A phenylalanine lies among the nonpolar side chains of this binding site, on a helix-turn-helix transcriptional regulator from Gammaproteobacteria. The binder, an 86-residue miniprotein, meets the site mainly with its first and third helices. All structures and binding effects here are computed predictions, not experimental measurements.

Target sequence: DDICRAAALSPSYLMRAFRRRYGMTPHAYLVNRRVQHGHRLLKSGLPIAAAASESGFADQAHFQRTFKQLLAATPGQYQKPSANR

Starting binder: MSEEMKNFIKSLKKLLKFILSEAPFFPKEMQEKYLKIADKKLKKAAEKGFSPEELVNLLFSIIDAAIEIAEELEILKKLEKKKKNQ

Modelled complex:
Amino acid sequence: DDICRAAALSPSYLMRAFRRRYGMTPHAYLVNRRVQHGHRLLKSGLPIAAAASESGFADQAHFQRTFKQLLAATPGQYQKPSANR
Amino acid sequence: MSEEMKNFIKSLKKLLKFILSEAPFFPKEMQEKYLKIADKKLKKAAEKGFSPEELVNLLFSIIDAAIEIAEELEILKKLEKKKKNQ
């Protein structure tokens, strides 16, 4: 009991609990939230570069790779046609 | 409370701080206030005898609430932009 309780007070336990609750590591969780934020910005009409910047990505290429990896689509597929009007 | 519990609470706060500081739409001013509230809640819960599992569950509810607040702030920003354009 004391050994189990001491193990439960560890950073390793916290990381396992986070993964159990959210299905991913904290870093992956944040990346997912950033991509979801960028997705909402694209739907509202922002260009890809602006959506990447506003979502905390250092550059558009990193945003596009991560977006594709998580959403199985490119950011260009979500841009509103109003930019072409 | 024990030294081990103090260190564990420090780890909980570090995770919360990491999430709040890296979220793209969570204001820095609110991060500091939210962290202070979370610290008080976690220390109070530990004084009441919360288990490590219960403390972690409390932290996760704090994280979930922070994300909800961030989404509400994003909606308010959109409403402010619409108002300016009119």

Each mutant is made from the running best and compared with it. Edits always name binder residues.

K78M+K82Y replaces two lysines on helix 3: K78 grazes target R40 and S44, and K82 has no steady partner. Is this mutant predicted to be affinity-enhancing, affinity-reducing or neutral? Affinity-enhancing, and it becomes the running best. M78 packs against target L41, L46 and E54, and Y82 against L46 and P47. Binder L79 also reaches target S44, while binder E22 loses its backbone hydrogen bond to target R34. Covering the leucines with less polar side chains probably explains the gain, though the edits share the credit.

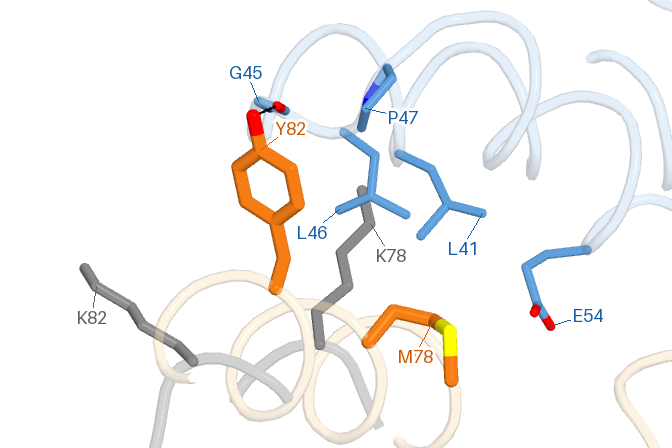
K78M+K82Y near target L41, L46, P47 and E54, with the old binder laid onto the new pose, old side chains in gray, new ones in orange and target residues in blue. Here and below, any dashes link polar atoms that lie close in one sampled model; the text counts only contacts that most of the models share.

In L15Y+M78Y, the old L15 on helix 1 sits against target L14, M15, F18 and P26, and M78 against L41, L46 and E54. How would you describe the predicted impact on binding? Strongly negative. No reliable pose emerges, so there are no new contacts to inspect. A bulky tyrosine may not fit one of these nonpolar sites, but either edit could be responsible.

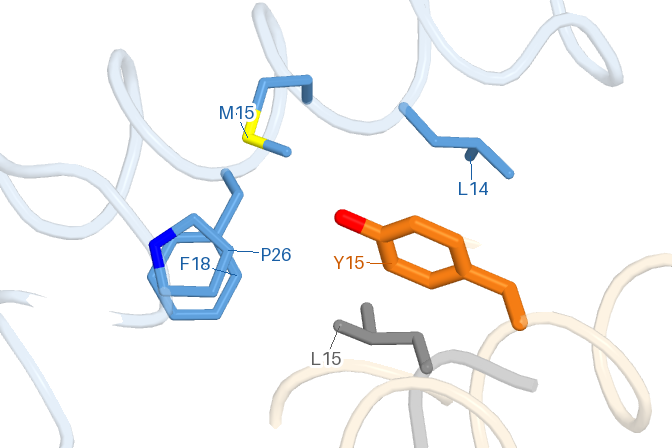
L15Y with target L14, M15, F18 and P26.

F60Y+E74D alters helix 3. F60 packs against target L14, A17, F18, R21 and Y22, with a backbone hydrogen bond to Y22; E74 touches target H37, close to the like-charged E54. Does the pair help predicted binding, hurt it, or neither? Neither. Y60 keeps most of the packing and hydrogen-bonds to the backbone of target L14 and F18. D74 hydrogen-bonds to target H37 but remains near E54. The ring and the negative charge both survive, which may be why little changes.

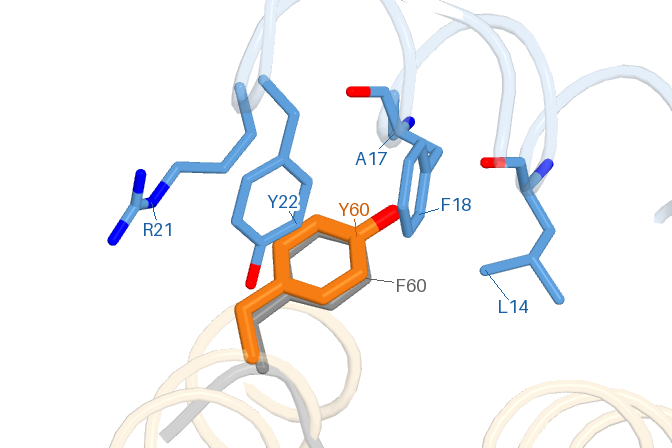
F60Y with target L14, A17, F18, R21 and Y22.

L12I+I19Y changes helix 1, where L12 touches target L14 and I19 lies against target F18, Y29 and L30. Where should it rank against the running best in predicted binding? Far below. The model cannot place this binder with confidence. Crowding by tyrosine is plausible, although branching at position 12 could also disturb the fit.

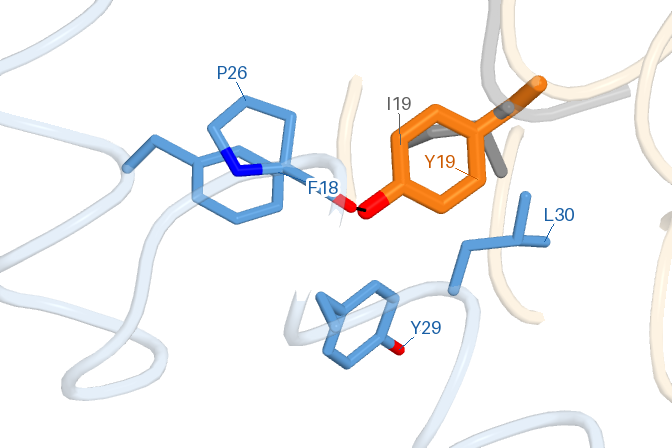
I19Y with target F18, P26, Y29 and L30.

E22G+M78I edits E22, which rests on target L30 from helix 1, and M78, which covers target L41, L46 and E54. Is the expected effect on affinity an enhancement, a reduction or neither? An enhancement, and both edits are carried forward. G22 restores the backbone hydrogen bond to target R34, and I78 keeps methionine's partners. Binder F18 gains contact with target H27, I19 with P26 and D64 with Y22, while binder E74 leaves target H37. Helix 1 may settle better, but neither edit is tested alone.

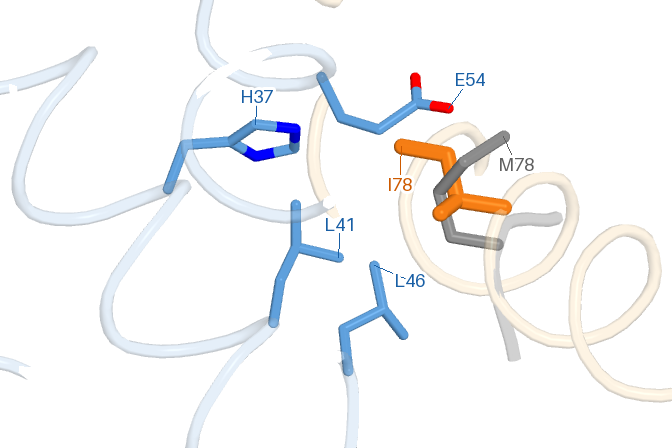
M78I with target H37, L41, L46 and E54.

M5V+P24Y replaces M5 on helix 1, which packs on target L9, and the loop residue P24, which meets target R34, S55 and G56. What impact on binding would you predict? Negligible, most likely. V5 only brushes target L9, and Y24 lies against E54, S55 and G56. Binder Y82 picks up target P47, but the hydrogen bonds from binder G22 to target R34 and from binder E71 to target H37 disappear. Gains and losses may cancel.

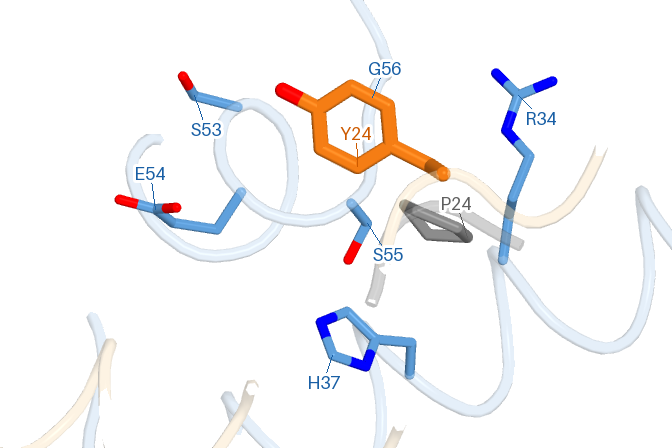
P24Y with target R34, H37, E54, S55 and G56.

P52A+D64H returns to helix 3. P52 touches target A8 and L9, while D64 forms a salt bridge with target R21 and a hydrogen bond with Y22. Is the pair predicted to help, hurt or be neutral? Neutral. A52 touches target A8 and Y13, H64 finds no lasting partner, and binder F60 loses its backbone hydrogen bond to target Y22. These polar links seem dispensable, perhaps because water competes for them.

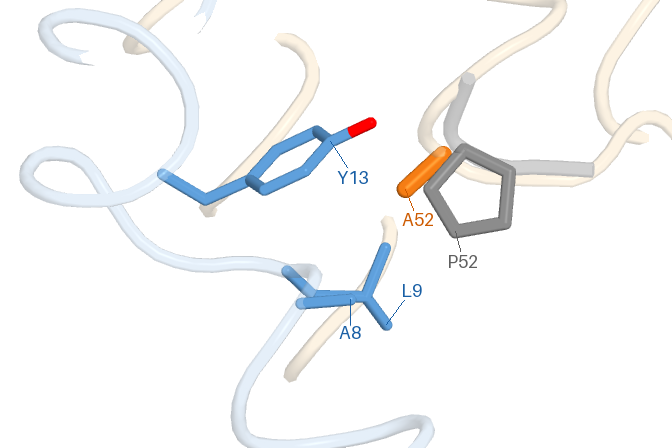
P52A with target A8, L9 and Y13.

In G22R+E71A, the old G22 makes a backbone hydrogen bond to target R34, and E71 on helix 3 has salt bridges to target R33 and R40 and a hydrogen bond to H37. How should its predicted binding rank? Level with the running best. R22 packs on target L30, A71 hardly reaches H37 and R40, and binder E74 regains contact with target H37. The contacts do not explain why so many polar bonds can go at no apparent cost.

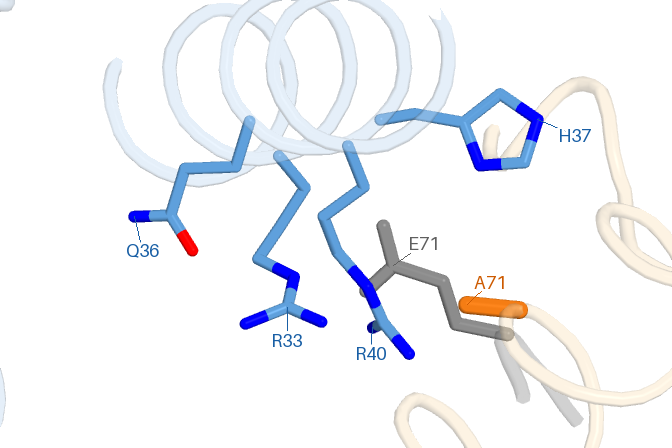
E71A with target R33, Q36, H37 and R40.

E71A+E74H removes the same links from binder E71 to target R33, H37 and R40, and replaces E74, which has no steady contact in the running best. Would you class its predicted affinity as enhanced, reduced or unchanged? Enhanced, making this the new running best. A71 again makes little contact, but H74 hydrogen-bonds to target H37 and packs against H37 and E54. Binder E68 takes over the salt bridges to target R33 and R40. An uncharged hydrogen-bonding group probably suits the neighbourhood of target E54 better than an acid, though E71A may contribute too.

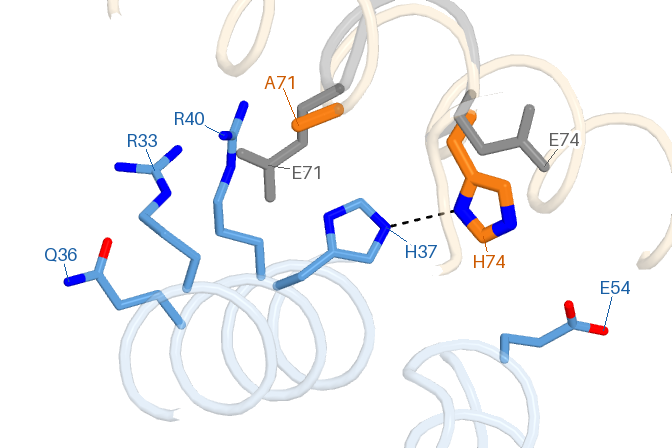
E71A+E74H with target R33, H37, R40 and E54.

E4P+F25A edits E4 on helix 1, which skims target L9, and the loop residue F25, which packs on target H37. How is binding expected to respond? Hardly at all. P4 still skims target L9, and A25 just reaches E54. Binder P24 leaves target G56 and packs on H37, possibly making up for the missing ring.

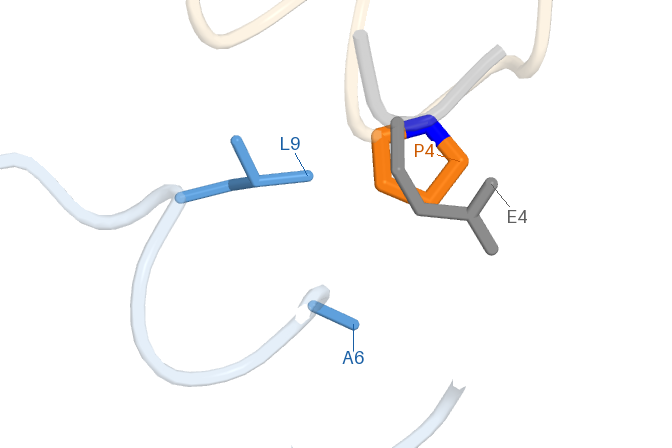
E4P with target A6 and L9.

P52S+I75T introduces hydroxyls on helix 3, where P52 touches target A8 and L9 and I75 lies against target H37, R40 and L41. Does it help or hurt predicted binding, or is it neutral? It is neutral. S52 hydrogen-bonds to the backbone of target A8, and T75 keeps R40 and L41 but loses H37. Threonine's branched shape may preserve enough of the packing.

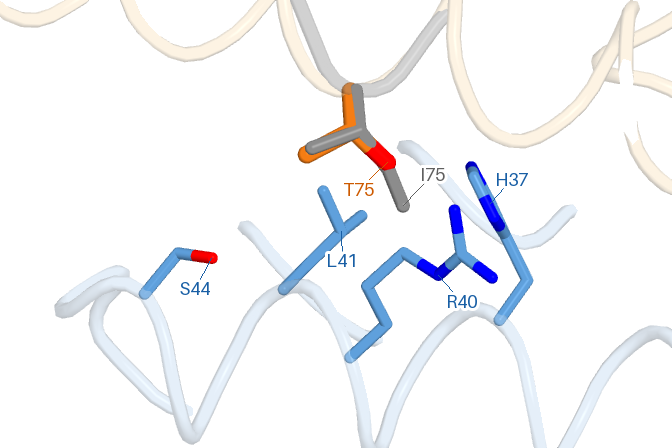
I75T with target H37, R40, L41 and S44.

I67L+K83L changes I67 on helix 3, which rests on target R33, and K83 in the tail, which has no steady partner. Where does the prediction put it relative to the running best? Level with it. L67 touches target Y29 as well as R33, and L83 remains unengaged. A conservative swap and an edit outside the interface plausibly leave the fit much as it was.

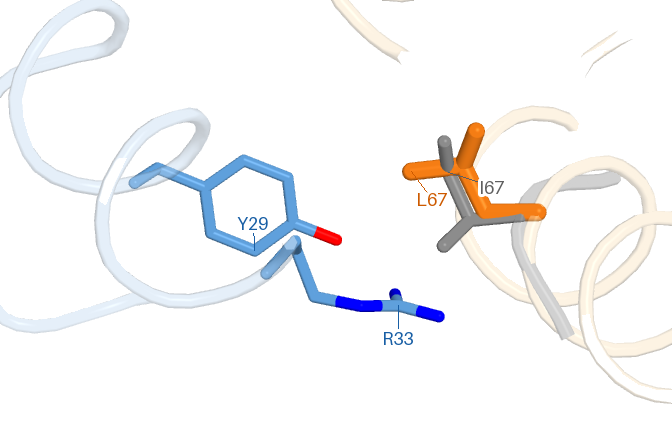
I67L with target Y29 and R33.

F25W+P52S replaces F25, the loop's contact with target H37, and P52, which sits on target A8 and L9. Is it predicted to enhance affinity, reduce it or leave it alone? To leave it alone. W25 spreads across target R33, R34 and H37, while binder P24 loses target S55. S52 again bonds to the backbone of target A8. Extra contact with this polar surface appears to be worth little.

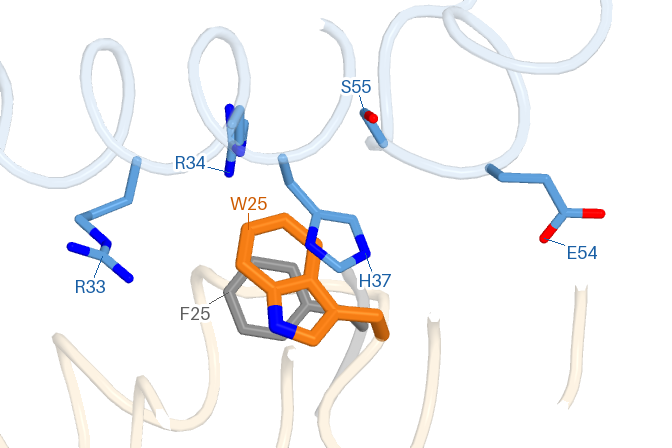
F25W with target R33, R34, H37, E54 and S55.

F60K+E72Y edits helix 3, where F60 nestles among target A17, F18, R21 and Y22, and E72 forms a salt bridge with target R40. How would you describe the modelled effect on binding? Strongly negative, with no dependable pose. Lysine would put a positive charge into a largely nonpolar pocket beside target R21. That is the likelier cause, since tyrosine is tolerated there, but E72Y cannot be excluded.

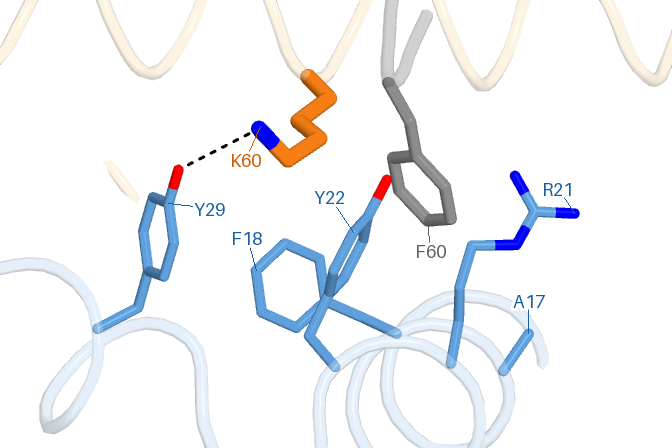
F60K with target A17, F18, R21, Y22 and Y29.

In F25W+I78M, the old F25 touches target H37, and I78 covers target L41, L46 and E54. Is the predicted verdict helpful, harmful or neutral? Neutral. W25 reaches target R33, R34, H37 and S55, and M78 keeps isoleucine's partners. Either side chain seems to serve at 78, hinting that the earlier gain from E22G+M78I owes more to the glycine.

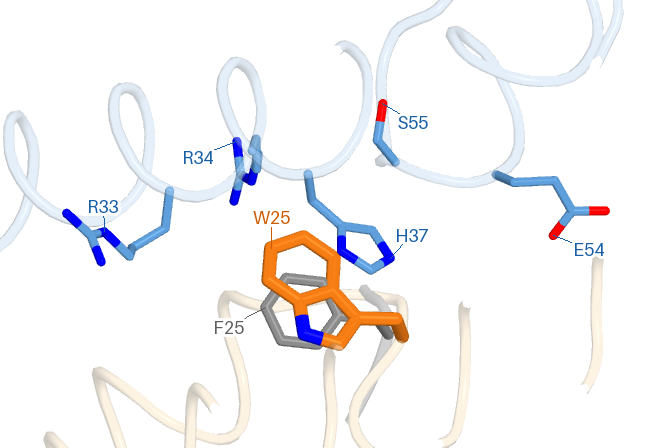
F25W with target R33, R34, H37, E54 and S55.

M5L+L12M swaps residues on helix 1, where M5 meets target L9 and L12 meets target L14. How should it rank in predicted binding? Level with the running best. L5 has only a glancing contact with target L9, and M12 stays on L14. Similar size and nonpolar character probably make the exchange easy.

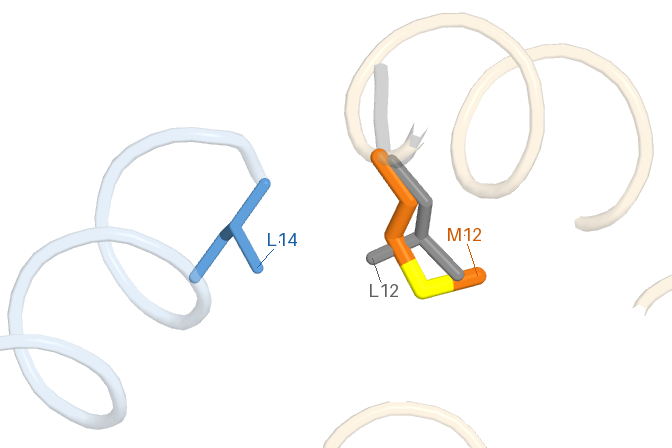
L12M with target L14.

F50A+H74N replaces F50, a loop residue with no steady target contact, and H74, which hydrogen-bonds to target H37 and packs against H37 and E54. Is its expected affinity enhanced, reduced or unchanged? Essentially unchanged. A50 stays out of the interface, and N74 keeps its hold on target H37 while losing E54. This fits the idea that position 74 suits an uncharged hydrogen-bonding group, with or without a ring.

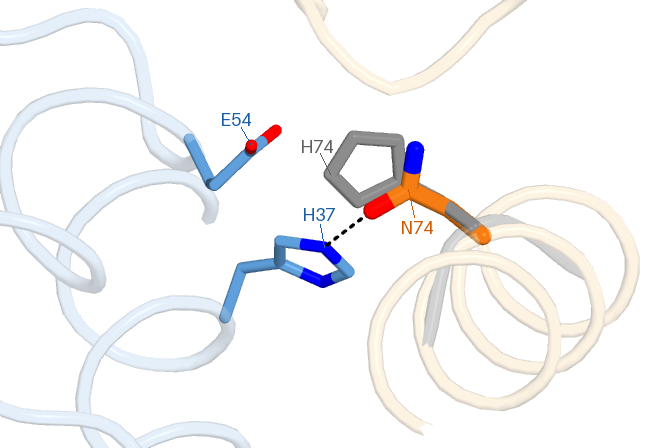
H74N with target H37 and E54.

The best design overall carries E22G+E71A+E74H+K78I+K82Y. It is predicted to bind far better than the start, and its interface is modelled with confidence.

Final binder: MSEEMKNFIKSLKKLLKFILSGAPFFPKEMQEKYLKIADKKLKKAAEKGFSPEELVNLLFSIIDAAIEIAAELHILKILEKYKKNQ

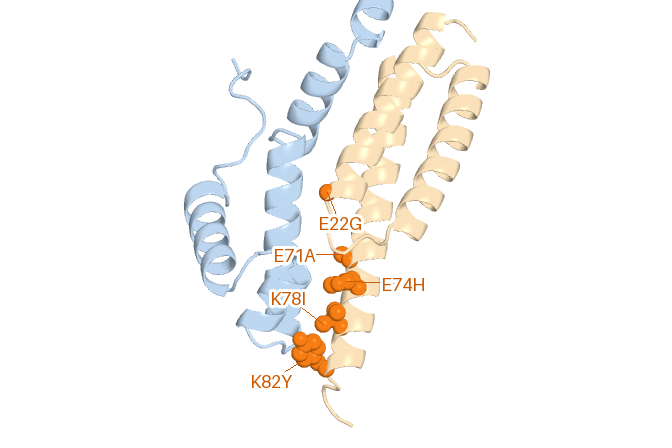
The final complex, with the target in pale blue, the binder in pale orange and side chains that differ from the start as orange spheres.

The predictions favor a binder that covers two nonpolar patches. Around target L14, F18, P26 and L30, they favor aliphatic side chains at binder positions 12, 15 and 19, and an aromatic ring at 60. At target L41 and L46, they favor isoleucine or methionine at binder 78, together with tyrosine at 82.

Between the patches, the preferred combination has glycine at binder 22 beside target R34, alanine at 71, and histidine or asparagine at 74 to bond with target H37. Binder E68 and E72 pair with the nearby target arginines, although salt bridges from 64 and 71 appear expendable. Binder positions 4, 5, 24, 25 and 52 tolerate the changes tried without a predicted gain.

The predictions argue against tyrosine at binder 15, 19 or 78 and lysine at 60. Each appears only alongside another edit, so L12I and E72Y also remain under suspicion.